# Fitting a minibinder to a SnoaL-like domain

The surface this binder covers is a patchwork of helices, strands and loops, where aromatic side chains mingle with polar ones. It belongs to a SnoaL-like domain-containing protein from Cytophagales.

Target sequence: MDSYQAKKLVTDYIEAYNRFDVAGMMAPLHDEVTFRNVAGGEVSLTTHGKAEFQAQAEQAKQYFSQREQRVTDWQIADNRVEVLIDYSAVAAMDFPNGLKTGDTLQLQGKSVFQFADGKIIAIDDIS

Starting binder, 85 residues: SKEEALATIIRQLEKALKKIKDPEERKELEKIIAKAKKMKAAEALAYLREAVKELRANPKHPYSFVYFLNNLLAMSDEKGSQFMQ

Predicted complex (target, then binder):
């Protein structure tokens, strides 16, 4: 897959995320997509396939009233895209880590995308 | 603290319980909440993690609250846990 196509798939995914558009997030995904959340060096969540991804993504829409992944850097290599992200959000619920409804969240993270058959087949969100 | 994390998790589960229409799902979540409330925080969090593991391993229990509880538990130890999904 050429770098232009890879960058477009990732851009489409991130823009859909920022719109709370789960269908738009799923459009660039392979049917066998895996998603992994890595926090503090540990995998805290894994989904396999579009059905599990959709269920998790729909649940995640309830966490924030505003959310944004802002890409600050791109690294594109053999069948792999890494993006650095400034993440911002406003909590819509109280979280067990102490974040309260109405609080702002700002963090820096990284997402790693891998591709098969012209689609995103793996997403690792790392923070 | 673990006490604050547990209190938040239980409060969020009680809110979710009000939205559950399936009586078997409601009964299972009610049982889990009641048991967790009887434990000290560290023990309750460990119990909740084990309950999620057991329910995810059993295909007869594809309850939506299990995904939510799993996420809450993943968030209990970290400020601003990963939210980019």
């Amino acid at each position: 897959m050429d770098s232009y196509q890879a960058k477009k798939l990732v851009t489409d995914y991130i823009e859909a995320y920022n719109r709370f558009d789960v269908a738009g997030m799923m459009a660039p995904l392979h049917d066998e997509v895996t998603f992994r959340n890595v926090a503090g060096g540990e995998v805290s969540l894994t989904t396999h396939g579009k059905a599990e991804f959709q269920a998790q993504a729909e649940q995640a829409k309830q966490y924030f009233s505003q959310r944004e992944q802002r890409v600050t850097d791109w690294q594109i290599a053999d069948n792999r895209v890494e993006v650095l992200i400034d993440y911002s959000a406003v909590a819509a619920m109280d979280f067990p880590n102490g974040l309260k409804t109405g609080d702002t969240l700002q963090l820096q993270g990284k997402s790693v995308f891998q591709f098969a058959d012209g689609k995103i087949i793996a997403i690792d969100d790392i923070s | 603290s673990k006490e604050e994390a547990l209190a938040t998790i239980i409060r969020q589960l009680e809110k979710a319980l009000k939205k559950i229409k399936d009586p078997e799902e409601r009964k299972e979540l009610e049982k889990i909440i009641a048991k967790a409330k009887k434990m000290k925080a560290a023990e309750a969090l460990a119990y909740l993690r084990e309950a999620v593991k057991e329910l995810r391993a059993n295909p007869k229990h594809p309850y939506s609250f299990v995904y939510f509880l799993n996420n809450l538990l993943a968030m209990s130890d970290e400020k601003g846990s990963q939210f980019m999904q």

No binder here has been made or tested; all structures and binding effects are computed predictions.

The binder meets the target mainly through helix 1, helix 4 and its C-terminal tail. Each round alters the best design so far, called the template. Changed residues always belong to the binder, and the partners they touch belong to the target.

## Round 1: Position 67

Would p.Tyr67Ile be a predicted gain or loss for binding? A gain. On helix 4, tyrosine only grazes the target's Glu52, whereas isoleucine packs against Gln56. The compact, branched side chain probably fits this spot more snugly. Ile67 joins the template.

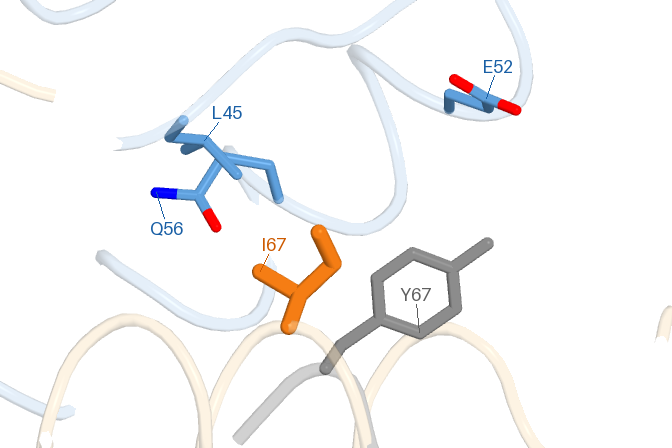
p.Tyr67Ile, with the old side chain gray, the new one orange, and target Leu45, Glu52 and Gln56 blue. These views use one predicted model apiece and draw its polar contacts as dashes; only those that persist from model to model count as bonds in the text.

## Round 2: Position 68

Is the p.Phe68His variant expected to hold onto the target as well as before? Yes, and even better. Histidine keeps phenylalanine's packing against Gln59, Tyr63 and Met93 and adds a hydrogen bond to Tyr63. A ring that can also bond seems to suit these partly polar neighbors. His68 is carried forward.

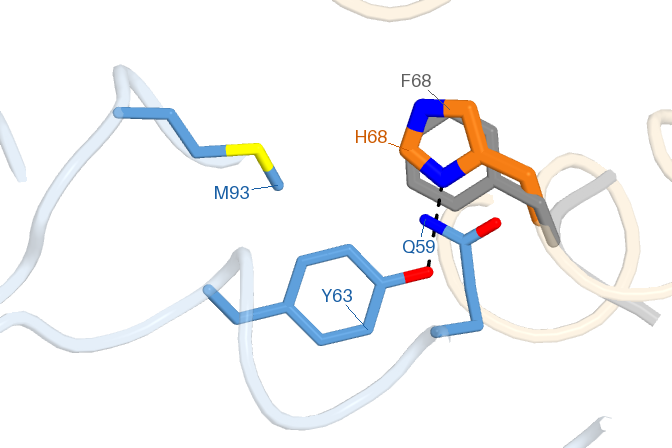
p.Phe68His with target Gln59, Tyr63 and Met93.

## Round 3: Positions 12, 68, 82 and 84

Assume p.Gln12Tyr, p.His68Asn, p.Gln82Lys and p.Met84Gln are introduced. Is binding predicted to drop? Yes, it is. On helix 1, Tyr12 loses glutamine's hold on Met93 and the Asp94 backbone. Asn68 adds hydrogen bonds but leaves Met93.

In the tail, Lys82 trades bonds to Asn37 and Ser44 for packing on Leu107, and Gln84 gives up methionine's contacts with Gln69, Tyr87 and Asp125. Any of these losses could contribute, and the template stands.

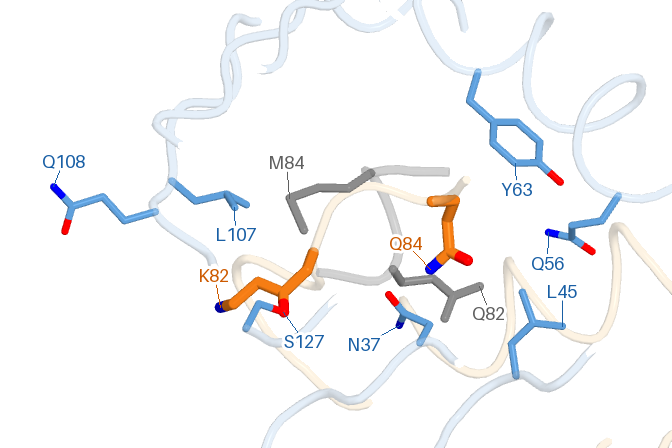
p.Met84Gln and p.Gln82Lys with target Asn37, Leu45, Gln56 and Leu107.

## Round 4: Position 84

Does p.Met84Phe leave predicted affinity intact? Yes, it is essentially unchanged. Phenylalanine preserves the backbone bond to Gln69 and the packing on Tyr87 and Asp125, and also reaches Leu107 and Gly109. Either hydrophobic side chain apparently serves, so methionine stays.

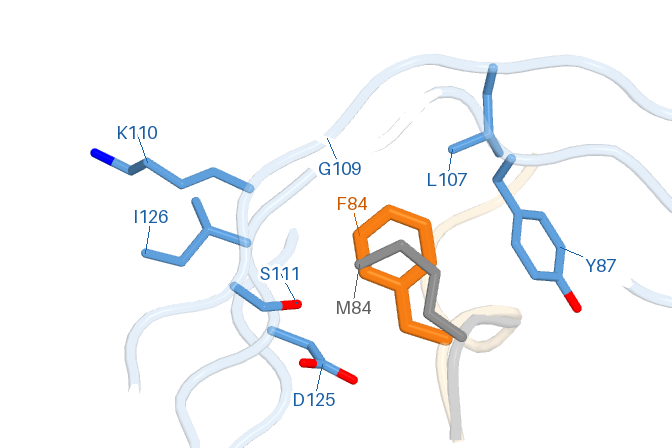
p.Met84Phe with target Tyr87, Leu107, Gly109 and Asp125.

## Round 5: Position 85

Would p.Gln85Asn help or hurt modelled binding? Neither one. The shorter amide at the tail's tip still rests on Phe35 but lets go of Gln56, a contact that seems dispensable. The change is not kept.

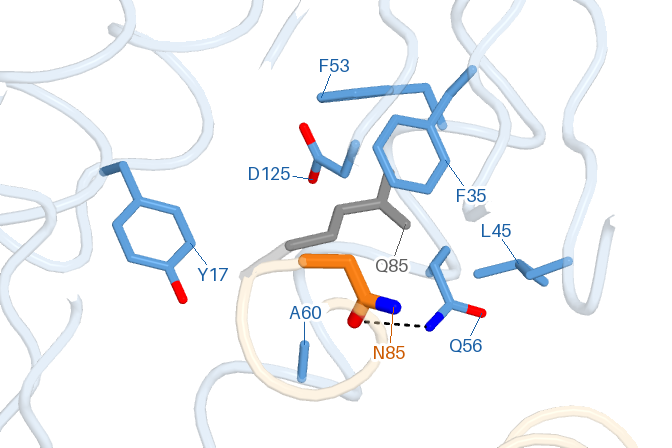
p.Gln85Asn with target Phe35, Phe53 and Gln56.

## Round 6: Position 81

Is the p.Ser81Phe variant predicted to hold on as well? Yes, just as well. This tail serine only brushes the target, while phenylalanine packs on Phe95. However, the binder's Phe83 slips off Tyr87 and Leu107, perhaps cancelling the benefit. Serine remains.

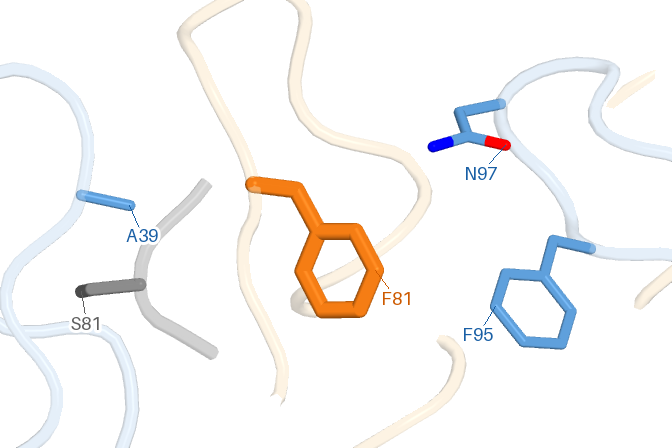
p.Ser81Phe with target Ala39, Phe95 and Asn97, the old binder laid onto the new pose.

## Round 7: Position 16

Assume p.Ala16Arg is introduced. Is binding predicted to drop? No, it should stay level. Alanine on helix 1 has no lasting contact, and arginine stretches out to bond with Gln59. A flexible side chain competing with water may earn little from such a bond. The template keeps alanine.

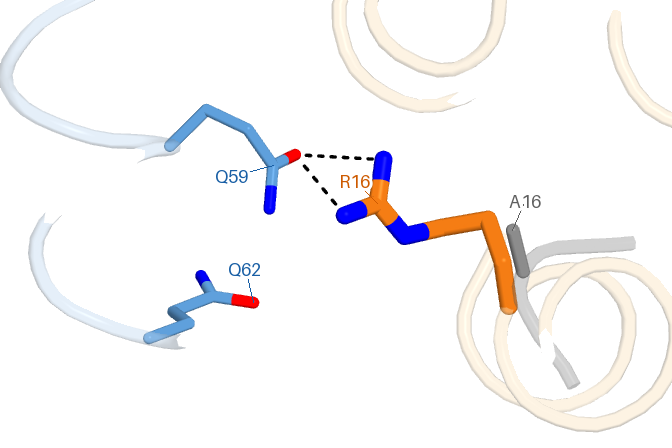
p.Ala16Arg with target Gln59 and Gln62.

## Round 8: Positions 56, 67, 71 and 78

Do p.Arg56Asn, p.Ile67Tyr, p.Asn71Gln and p.Glu78Lys leave computed affinity intact? No, it drops. Asn56 on helix 3 retains the bond to the Thr46 backbone, and position 78 in the tail goes from a faint contact to none.

On helix 4, Tyr67 picks up Leu45 and Thr47 but leaves Gln59, while Gln71 loses asparagine's hydrogen bonds to Gln56 and Tyr63. Those broken bonds and the reversal of round 1 are plausible causes, though neither is isolated here. The set is discarded.

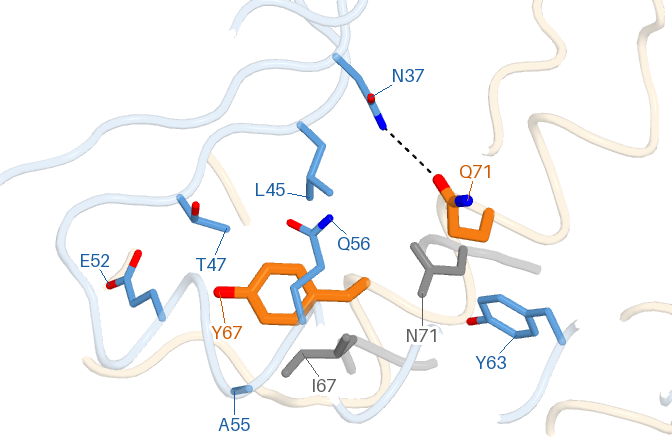
p.Ile67Tyr and p.Asn71Gln with target Leu45, Thr47, Ala55, Gln56 and Tyr63.

## Round 9: Positions 74, 83, 84 and 85

Would p.Ala74Ile, p.Phe83Arg, p.Met84Phe and p.Gln85Asn together be a predicted gain or loss? A gain. Ile74 on helix 4 reaches Ser44, where alanine had no steady partner.

The tail also rearranges. Phe83 lay among Phe64, Tyr87, Phe95, Leu105 and Leu107. Arg83 instead packs on Tyr87 and Asp125 and bonds to Gln69, Ser111 and the Lys110 backbone, while its own backbone bonds to Asn37. Arginine's long stem and polar tip plausibly suit this mixed site.

Phe84 swaps methionine's contacts for a backbone bond to Tyr17, and Asn85 nestles against Phe35, Phe53, Gln56 and Ala57. Each was neutral alone, which points toward Arg83, Ile74 or the combination. All four enter the template.

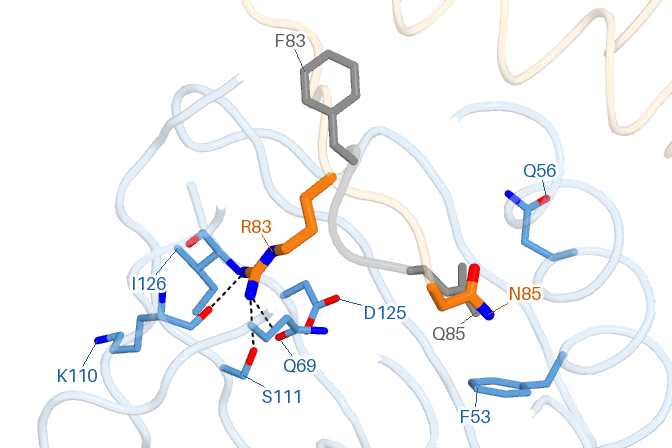
p.Phe83Arg and p.Gln85Asn with target Phe53, Gln56, Gln69, Ser111 and Asp125.

## Round 10: Position 81

Is the p.Ser81Asp variant modelled to hold on as well? Yes, about equally. Serine now bonds to Asn37, whereas aspartate merely skims Leu107 and Ser127. That bond appears expendable, but with no improvement, serine stays.

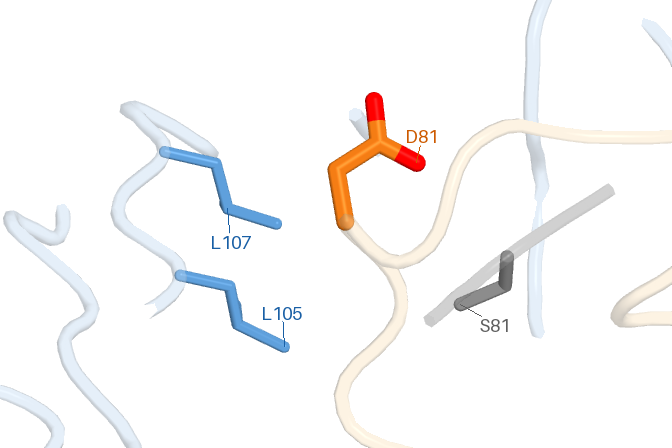
p.Ser81Asp with target Leu105 and Leu107, the old binder laid onto the new pose.

## Round 11: Position 85

Assume p.Asn85Gly is introduced. Is binding predicted to drop? No, it stays level. The side-chain packing disappears, but glycine's backbone bonds to Tyr13 and Gln69, which may compensate. Asparagine is retained.

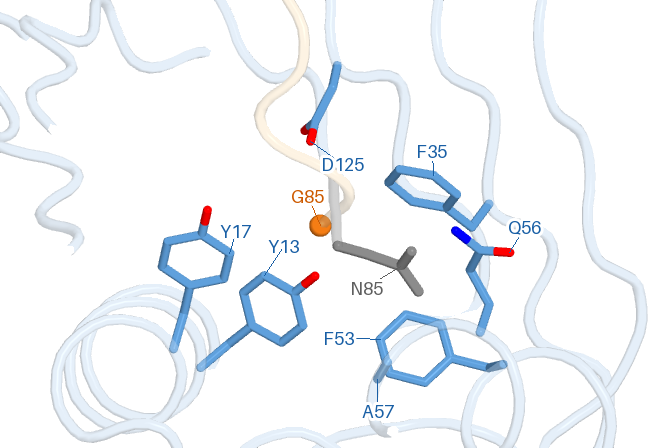
p.Asn85Gly with target Tyr13, Phe35, Phe53 and Gln56.

## Round 12: Position 56

Does p.Arg56Lys leave predicted affinity intact? Yes, it does. Lysine keeps the positive charge but loses the bond to the Thr46 backbone, suggesting that this link from helix 3 carries little weight. The template is unchanged.

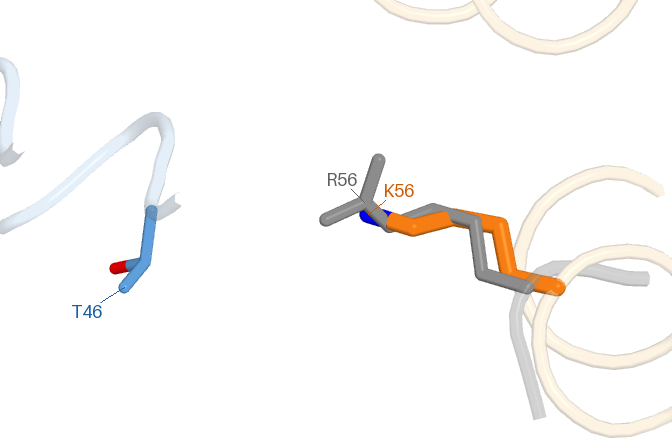
p.Arg56Lys with target Thr46.

## Round 13: Positions 5, 70, 71 and 84

Would p.Ala5Leu, p.Asn70Ala, p.Asn71Glu and p.Phe84Gly be a computed gain or loss? A large loss. In the template, Ala5 packs on Pro96, Asn70 grazes Leu45, Asn71 bonds to Gln56 and Tyr63, and the Phe84 backbone bonds to Tyr17. The variant cannot be placed reliably on the target, so contacts cannot explain the result. None of the changes is kept.

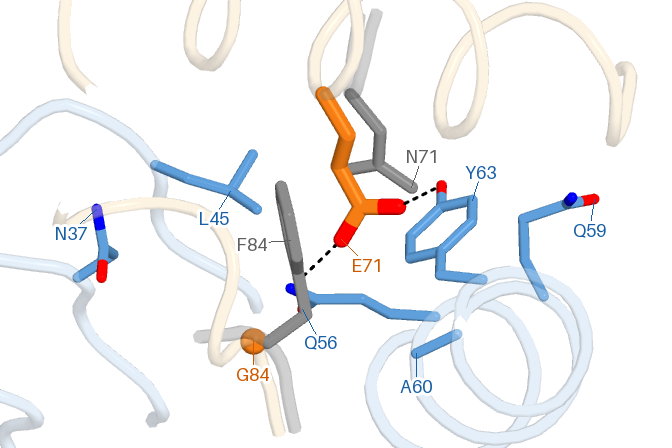
p.Asn71Glu and p.Phe84Gly with target Asn37, Gln56, Gln59 and Tyr63.

## Round 14: Position 85

Is the p.Asn85Pro variant expected to hold on as well? Yes, just as well. Proline sits against the same residues as asparagine and adds a backbone bond to Arg67. The tail's tip seems indifferent to quite different shapes, and asparagine stays.

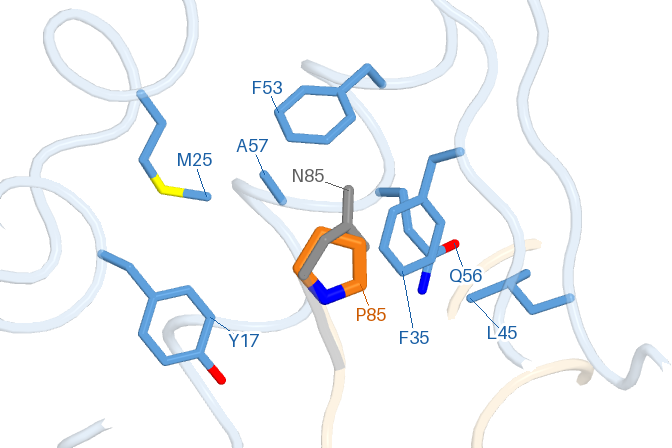
p.Asn85Pro with target Phe35, Phe53, Gln56 and Ala57.

## Round 15: Positions 5, 68, 79 and 85

Assume p.Ala5Glu, p.His68Gln, p.Lys79Glu and p.Asn85Gly are introduced. Is binding predicted to drop? Yes, steeply. Gln68 has only a backbone bond to Gln59, losing histidine's packing and its link to Tyr63. Glu5 still touches Pro96, though it brings charge to a nonpolar ring. In the tail, Glu79 loses lysine's faint contact with Ala39 and Gly40.

Gly85 bonds as in round 11, where it was harmless, so suspicion falls on the others. The template stands.

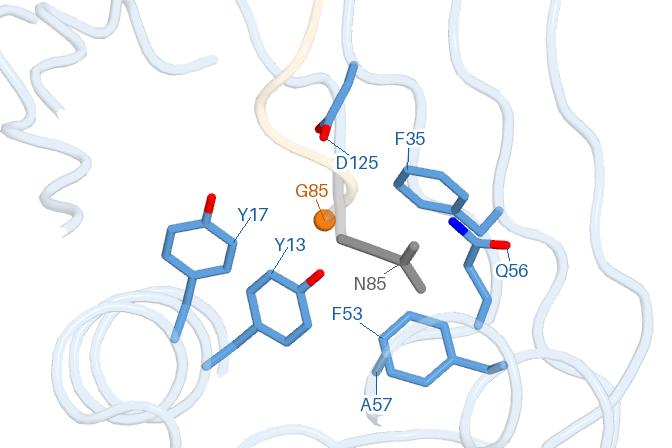
p.Asn85Gly with target Tyr13, Phe35, Phe53 and Gln56.

## Round 16: Positions 12, 68, 75 and 80

Do p.Gln12Trp, p.His68Asn, p.Met75Trp and p.Gly80Met leave modelled affinity intact? No, it falls. Trp12 loses the Asp94 bond and scarcely reaches Met93, while Asn68 keeps histidine's partners and adds Gln62. On helix 4, Trp75 stays on Phe95 and Pro96 but trades Tyr63 for Phe64 and a backbone bond to Asn97. In the tail, Met80 settles onto Ala39.

The loss at position 12 echoes round 3, but so does Asn68, leaving the cause uncertain. Nothing carries forward.

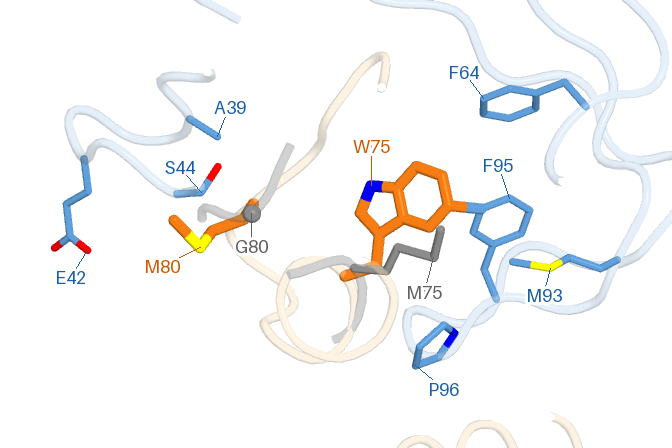
p.Met75Trp and p.Gly80Met with target Ala39, Phe64, Phe95 and Pro96.

## Round 17: Positions 5, 68, 72 and 79

Would p.Ala5Val, p.His68Asn, p.Leu72Lys and p.Lys79Arg be a predicted gain or loss? A large loss. Val5 still meets Pro96, but Lys72 on helix 4 leaves it for Met93. Asn68 manages only a backbone bond to Gln59, and Arg79 finds no steady partner.

The binder's Thr8 and Gln12 also lose packing along the target's Met93–Phe95 stretch. A loosened grip on this loop may explain the drop, although no single change can be blamed. The set is rejected.

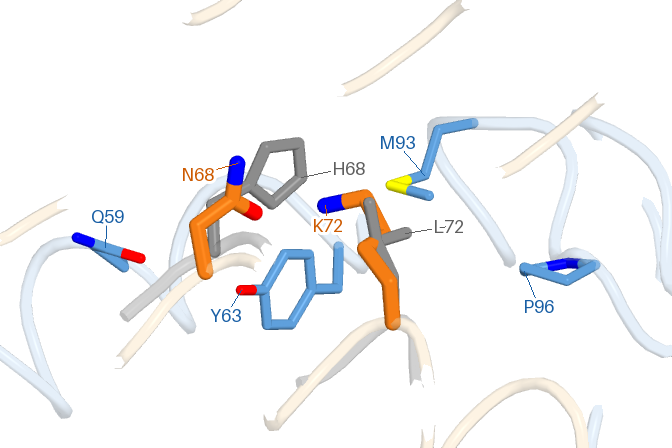
p.His68Asn and p.Leu72Lys with target Gln59, Tyr63, Met93 and Pro96.

## What this target wants

The best design is the template from round 9, carrying Ile67, His68, Ile74, Arg83, Phe84 and Asn85. Its modelled interface is confident, and its predicted binding is far better than the starting binder's.

Final binder: SKEEALATIIRQLEKALKKIKDPEERKELEKIIAKAKKMKAAEALAYLREAVKELRANPKHPYSFVIHLNNLLIMSDEKGSQRFN

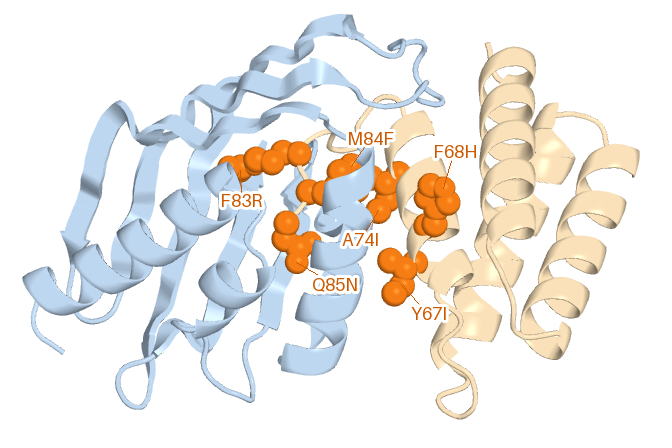
The final complex, with the target pale blue, the binder pale orange, and side chains that differ from the start as orange spheres.

The predictions most clearly favor two features of helix 4: a compact hydrophobe at 67 against the target's Gln56, and a hydrogen-bonding ring at 68 against its Tyr63. With less direct evidence, they favor keeping the binder's Asn71 and Gln12 as hydrogen-bonding anchors, and its nonpolar Ala5, Ile9, Leu72 and Met75 around the target's Pro96.

The binder's Ile74 and Arg83 are favored as part of a group, offering packing on the target's Ser44 and polar links to its Gln69 and Ser111. Methionine or phenylalanine serves at 84, while 16, 56, 81 and 85 tolerate the substitutions tried singly.

The changes to avoid all appear in groups that weaken predicted binding, so each is only a suspect: bulky aromatics at 12, amides at 68, larger residues at 5, longer ones at 71, lysine at 72, and glutamine or glycine at 84.